# Shaping a nanobody against an archaeal acylphosphatase

The target is an acylphosphatase from Archaea: MKKSIRVYITGNIQGIYFRSFIKENSERYNVKGFVRNLEDGRVEVFLEGNSEDVNKMIEVCKIGPKNAQVRDVQTKQEKFQDFKNFKVLHI

The starting nanobody, numbered sequentially along its chain: EVQLVESGGGLVQPGRSLTLSCAASGFTISNYVMGWYRQAPGKQRELVAAIFEDFIRYADSVKGRFTISRDNAKNSIYLQMNSLRPEDTALYYCAARELGSYDPKYWGQGTQVTVSS

Co-folded model of the target and the binder:
Amino acid sequence: MKKSIRVYITGNIQGIYFRSFIKENSERYNVKGFVRNLEDGRVEVFLEGNSEDVNKMIEVCKIGPKNAQVRDVQTKQEKFQDFKNFKVLHI
Amino acid sequence: EVQLVESGGGLVQPGRSLTLSCAASGFTISNYVMGWYRQAPGKQRELVAAIFEDFIRYADSVKGRFTISRDNAKNSIYLQMNSLRPEDTALYYCAARELGSYDPKYWGQGTQVTVSS
């Protein structure tokens, strides 16, 4: 079953290493979508794929890389967008 | 029947080490986010450490001193606690959380750790 989830992440997390961490793990779990910094300091992640794989990626977002400070993760279910890959967006 | 059974707590002097163990039965831990939580008197329960596959998170107050580990063959998790401080005194709980959930589904009954001179 396919699932599309928008994720908003709050914390000390806007470095390029955080976005690269998300991209690498989404590819590991075959999850499509994007990651980008928002102007308000949050990171936005769109996750699309099999429900089990998306749930794994949500846990990856909650845990973060070794030195990240993830304080909060909010999720919202979205309509299927049919992403073909996972991209790091710069704006 | 699902059970999480903690062991290894006790009374120790500051600066000493303890290893907590949690044995799970009735489910397979590899499919869950496994964690250690603690509750000191008069305080809310707080996450100490969590493990999912090769991803590990620690509370800032224990980072560098505590190490969570997992043994899937024994269906168990562990918490190595080094350089213990009086503020680590608490009831320590093992817990299992489903992927995608905010709160643990299964809790142990806890094991007491007391750090005092």

All structures and binding outcomes described here come from computation, not measurement.

## Round 1: Glu98→Met

Glu98→Met, in the nanobody's CDR3, is predicted to leave binding about the same. The glutamate only grazes target Glu59, and methionine finds no lasting partner, so neither appears to contribute much. The starting design remains the parent, the best design so far, on which the next change is made.

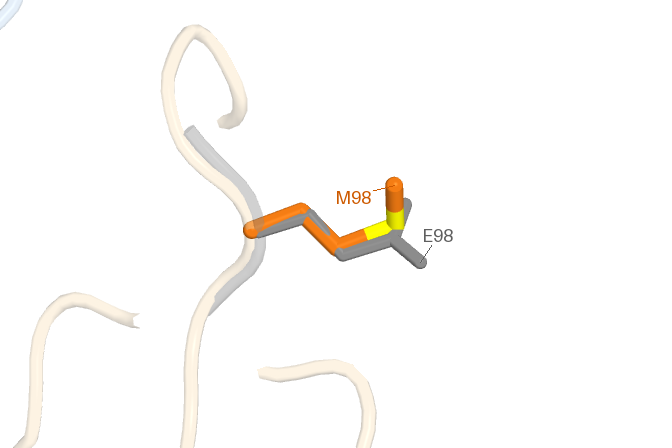
Glu98→Met, with the old side chain gray and the new one orange; target residues, blue in close-ups, are too distant to be drawn here. Dashes in these pictures mark polar contacts in a single prediction; the discussion ignores those that don't recur across predictions.

## Round 2: Glu53→Leu

In CDR2, Glu53→Leu is predicted to weaken binding. Glu53 forms a salt bridge with Arg28 on a target helix, and both lies against and hydrogen-bonds to the neighboring Tyr29. Leucine can make neither polar interaction, which may explain the loss, although the variant cannot be placed reliably on the target. Glu53 stays.

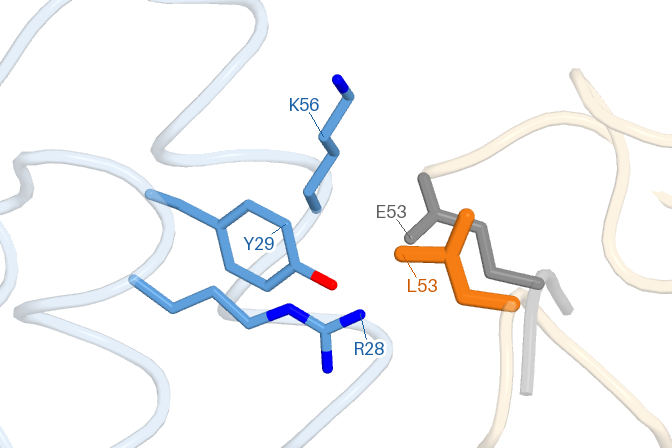
Glu53→Leu beside target Arg28, Tyr29 and Lys56.

## Round 3: Phe55→His and Tyr102→Ser

Pairing Phe55→His in CDR2 with Tyr102→Ser in CDR3 has little predicted effect on binding. Phe55 rests against target Phe21, Asn25, Arg28, Val60 and Ile63. Histidine keeps the contacts with Phe21, Val60 and Ile63 and hydrogen-bonds to Asn25, suggesting that another flat ring can serve here. Serine gives up Tyr102's contacts with target Lys62 and Val73. Neither change is kept.

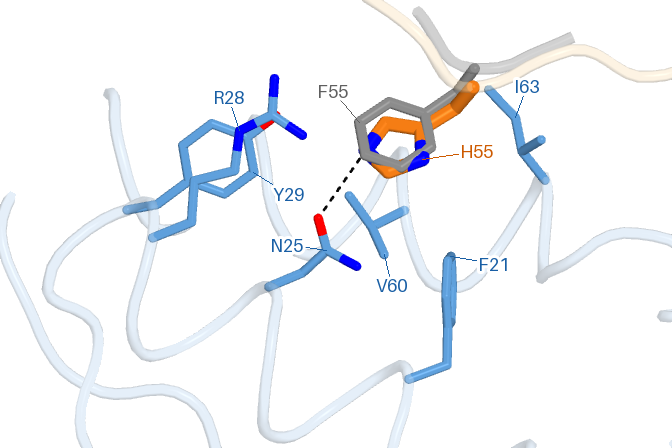
Phe55→His among target Phe21, Asn25, Arg28, Tyr29, Val60 and Ile63.

## Round 4: Tyr102→Phe

With Tyr102→Phe alone, predicted binding is essentially unchanged. The ring still leans on target Lys62, but removing the hydroxyl removes the hydrogen bond to the backbone of target Val73. That bond seems to be worth little, perhaps because water can satisfy the same groups. The parent keeps its tyrosine.

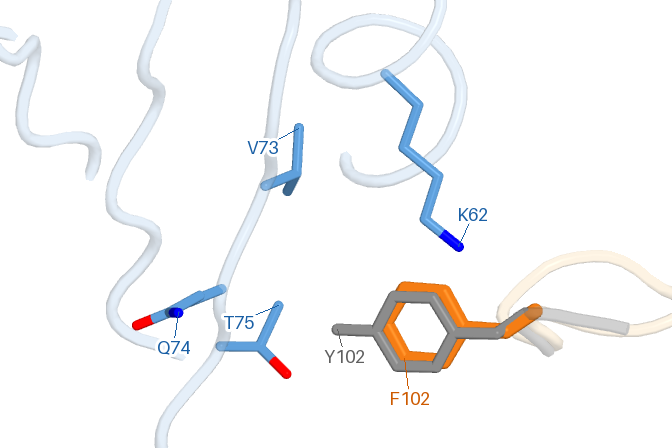
Tyr102→Phe near target Lys62, Val73, Gln74 and Thr75.

## Round 5: Leu99→Pro and Tyr102→Asp

Two CDR3 changes, Leu99→Pro and Tyr102→Asp, are together predicted to strengthen binding. Aspartate trades the tyrosine's packing and hydrogen bond for a salt bridge with target Lys62. Proline, like the leucine before it, only brushes target Asn55, Lys56 and Glu59, though it may stiffen the loop. Either charge pairing or loop restraint could account for the gain, and this round does not separate them. Both changes enter the parent.

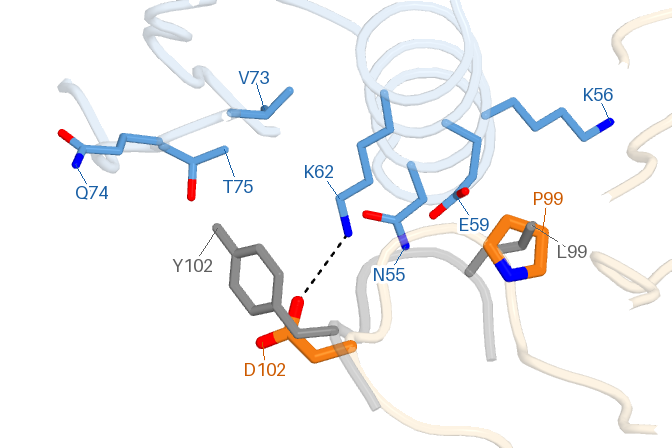
Leu99→Pro and Tyr102→Asp with target residues including Asn55, Lys56, Glu59, Lys62 and Val73.

## Round 6: Glu53→Tyr

Glu53→Tyr is predicted to weaken binding greatly, and is discarded. The variant yields no dependable model of the complex, so its contacts are unknown. Tyrosine has a hydroxyl but is bulky and uncharged. Taken with the leucine result, this suggests that the site beside target Arg28 and Tyr29 prefers a slender side chain ending in a carboxylate.

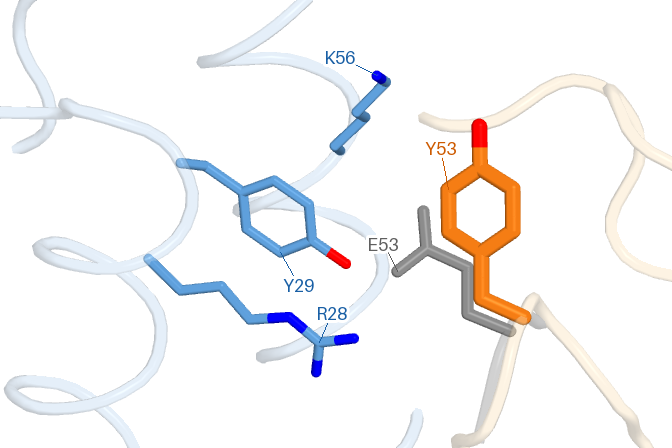
Glu53→Tyr beside target Arg28, Tyr29 and Lys56.

## Round 7: Arg57→Lys

The CDR2 change Arg57→Lys is predicted to strengthen binding. Arginine lies against target Ile63 and hydrogen-bonds to the backbone of target Lys62 and Val70. Lysine retains the Ile63 and Lys62 contacts but lacks the Val70 bond in this model. Its compact ammonium group may sit more comfortably near the end of the target helix, but the contacts alone do not explain the gain. Lys57 is carried forward.

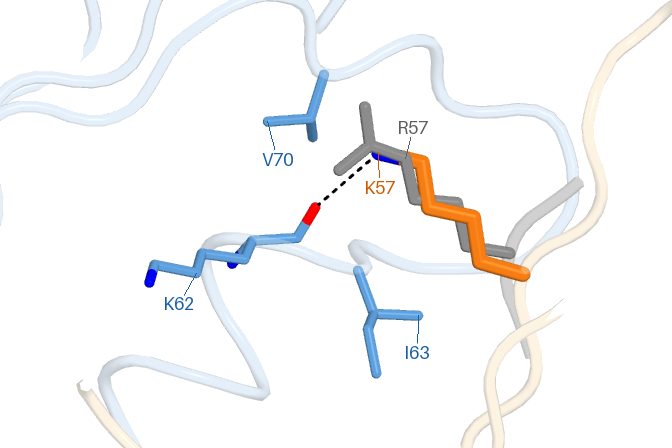
Arg57→Lys with target Lys62, Ile63 and Val70.

## Round 8: Phe52→Asp

Phe52→Asp, also in CDR2, is predicted to weaken binding sharply. The phenyl ring lies across target Lys56 and Glu59, whose side chains offer nonpolar stems beneath their charged tips. Aspartate would probably lose that packing and bring a negative charge close to Glu59, although the variant's position on the target is uncertain. The parent stands.

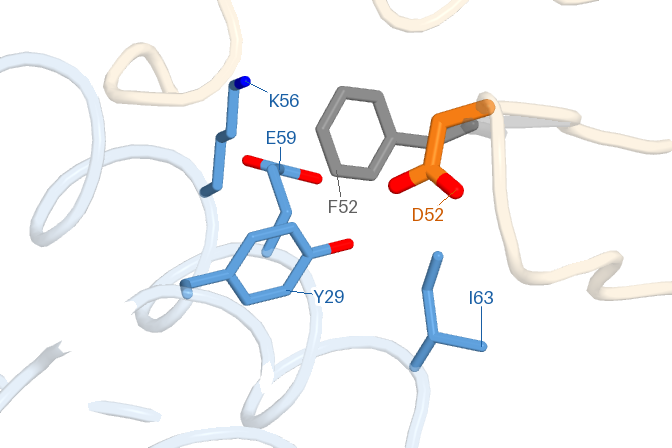
Phe52→Asp, laid onto the parent's pose, with target Tyr29, Lys56, Glu59 and Ile63.

## Round 9: Asp54→Glu and Arg97→Lys

The combination of Asp54→Glu in CDR2 and Arg97→Lys in CDR3 is predicted to strengthen binding greatly. Both positions keep their partners: residue 54 forms a salt bridge with target Arg28, and residue 97 forms one with target Glu59 while remaining close to the like charge of target Lys62.

The differences appear nearby. The backbone of nanobody Gly100 gains hydrogen bonds to target Lys62 and to the backbone of target Asn55, while nanobody Pro99 loses touch with Asn55. Altered side-chain reach may let the loops settle better, but neither change can be credited alone. Both join the parent.

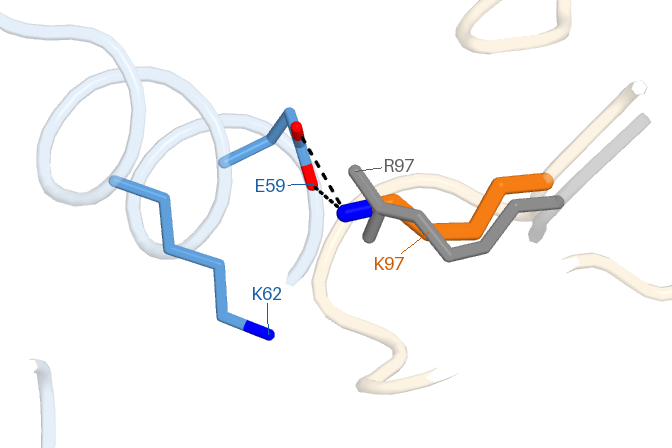
Arg97→Lys beside target Glu59 and Lys62.

## Round 10: Ser101→Ala and Asp103→Glu

Predicted binding holds steady with Ser101→Ala and Asp103→Glu in CDR3. Residue 101 hydrogen-bonds to target Lys62 through its backbone, which alanine preserves, and neither acid at position 103 has a stable partner on the target. The bond from nanobody Gly100 to target Asn55 disappears without evident cost. The parent is retained.

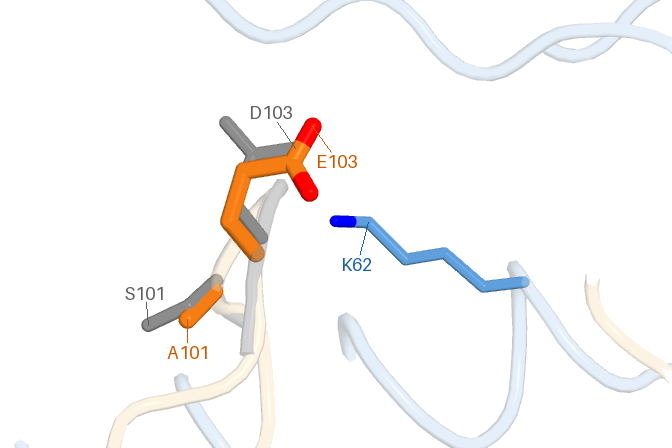
Ser101→Ala and Asp103→Glu with target Lys62.

## Round 11: Ser101→Ala and Lys105→Gln

Combining Ser101→Ala with another CDR3 change, Lys105→Gln, is predicted neither to strengthen nor to weaken binding appreciably. Alanine again keeps the backbone bond to target Lys62, and position 105 makes no persistent target contact in either form. Nanobody Pro99 gains packing against target Lys56, while Gly100 again loses its bond to target Asn55. Neither change is adopted.

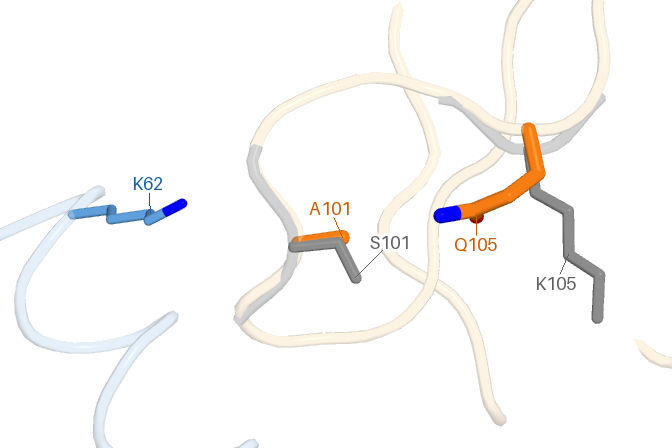
Ser101→Ala and Lys105→Gln with target Lys62.

## Round 12: Phe55→Gly

Phe55→Gly is predicted to weaken binding severely. In the parent, the ring covers a largely hydrophobic patch formed by target Phe21, Asn25, Val60 and Ile63. Glycine has no side chain to put there, and no convincing bound arrangement emerges. Since histidine is tolerated in round 3, the likely requirement is a side chain that fills this space. Phe55 stays.

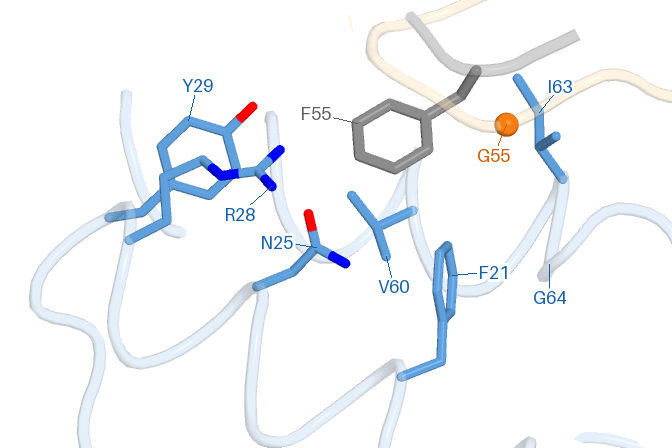
Phe55→Gly among target Phe21, Asn25, Arg28, Tyr29, Val60, Ile63 and Gly64.

## Round 13: Phe52→Trp and Lys57→Ala

Together, Phe52→Trp and Lys57→Ala are predicted to weaken binding by a wide margin. Tryptophan keeps the contacts with target Lys56 and Glu59 and extends to Val60 and Ile63. Alanine, however, loses everything Lys57 provides in the current parent: packing against target Ile63 and hydrogen bonds to the backbone of both Lys62 and Val70.

Nanobody Phe55 also loses contact with target Asn25, and Gly100 its bond to target Lys62. The missing lysine, crowding by tryptophan or both could be responsible. The pair is dropped.

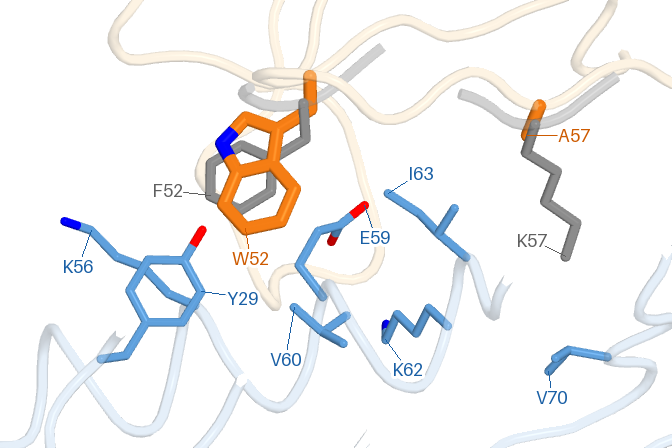
Phe52→Trp and Lys57→Ala with target Tyr29, Lys56, Glu59, Val60, Lys62, Ile63 and Val70.

## Round 14: Glu54→Trp and Lys57→Trp

Introducing Glu54→Trp with Lys57→Trp is predicted to weaken binding greatly. Trp54 lies against target Arg28 in place of a salt bridge, and Trp57 touches target Ile63 without lysine's bonds to the target backbone. Nanobody Glu53 also loses its bridge to Arg28, and Gly100 its bond to target Asn55.

A new hydrogen bond from nanobody Lys63 to target Gln69, and packing of Pro99 against target Lys56, do not compensate. Bulk seems a poor substitute for polar pairing in at least one of these positions, and the parent is kept.

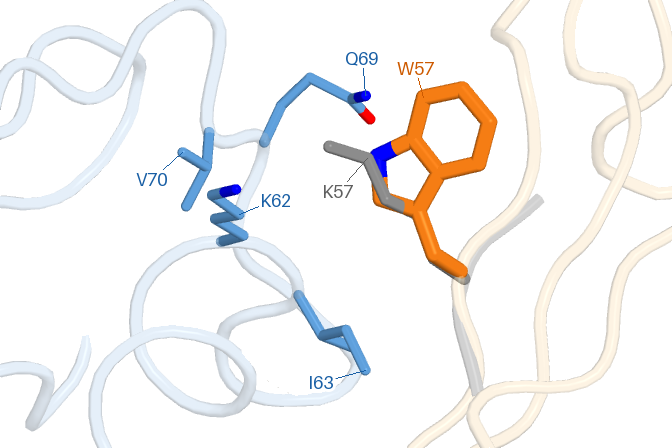
Lys57→Trp near target Lys62, Ile63, Gln69 and Val70.

## Round 15: Glu54→Val and Ser101→Gln

Glu54→Val with Ser101→Gln leaves predicted binding about where it is. Gln101 keeps the backbone bond to target Lys62, but Val54 has no lasting target contact. Target Arg28 loses its salt bridges to both nanobody positions 53 and 54, and Gly100 loses its bonds to target Asn55 and Lys62.

The contacts do not explain why this costs so little. The result suggests that these bonds are dispensable here, and that Glu53 may matter through its fit against target Tyr29. Neither change is carried forward.

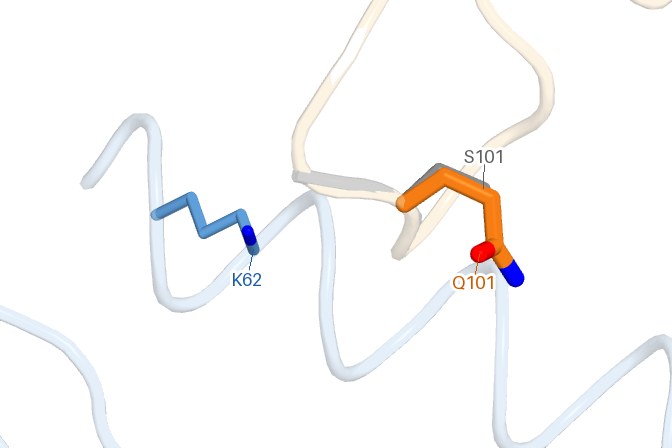
Ser101→Gln beside target Lys62.

## Round 16: Val33→Lys and Pro99→Gln

Val33→Lys in CDR1, made with Pro99→Gln in CDR3, is predicted to weaken binding drastically. In the parent, Val33 sits against target Glu59 and Pro99 skims the same helix. Lysine might seem a natural partner for Glu59, yet the variant has no trustworthy bound structure. A long cation could crowd nanobody Lys97, which already pairs with that glutamate, or losing proline could loosen the loop. Both changes are discarded.

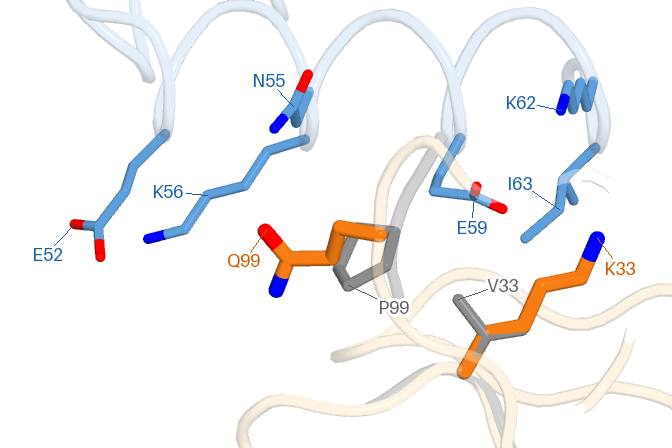
Val33→Lys and Pro99→Gln with target Glu52, Asn55, Lys56, Glu59, Lys62 and Ile63.

## The resulting design

The best design overall is the parent established in round 9: EVQLVESGGGLVQPGRSLTLSCAASGFTISNYVMGWYRQAPGKQRELVAAIFEEFIKYADSVKGRFTISRDNAKNSIYLQMNSLRPEDTALYYCAAKEPGSDDPKYWGQGTQVTVSS

It carries Asp54→Glu, Arg57→Lys, Arg97→Lys, Leu99→Pro and Tyr102→Asp. It is predicted to bind far more strongly than the starting nanobody, and its interface is modelled with confidence.

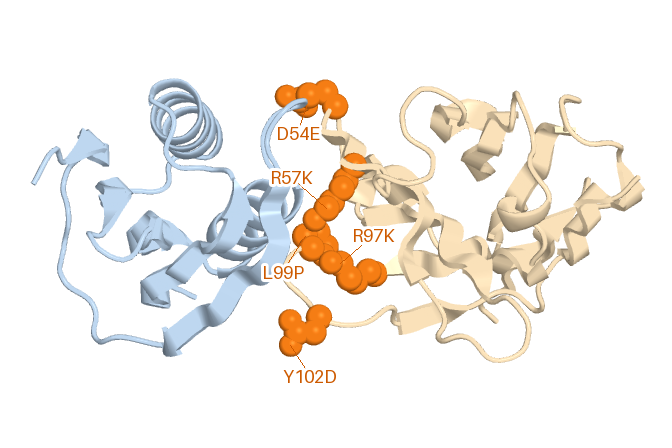
The whole final complex, with the target pale blue, the nanobody pale orange and side chains that differ from the start as orange spheres.

## What this target wants from a binder

The predictions favor a CDR2 that lays rings against the target's helices: Phe52 over target Lys56 and Glu59, and Phe55, or possibly histidine, on the patch around target Phe21, Val60 and Ile63. Beside these, they favor glutamate at position 53, facing target Arg28 and Tyr29, and lysine at position 57 to reach the target backbone.

In CDR3, the favored design matches charges, with Lys97 against target Glu59 and Asp102 against target Lys62, and has proline at position 99, though each of these arrives as part of a pair. Gly100 and residue 101 bond through their backbones. Side chains at positions 98, 101, 103 and 105 appear tolerant, and position 54 accepts valine as well as an acid.

The predictions argue against removing the rings at 52 or 55 and against leucine or tyrosine at 53. Paired changes also cast doubt on alanine or tryptophan at 57, tryptophan at 52 or 54, and lysine at 33 with glutamine at 99. Where a charge already suits its site, they favor trying another side chain of the same charge over adding bulk.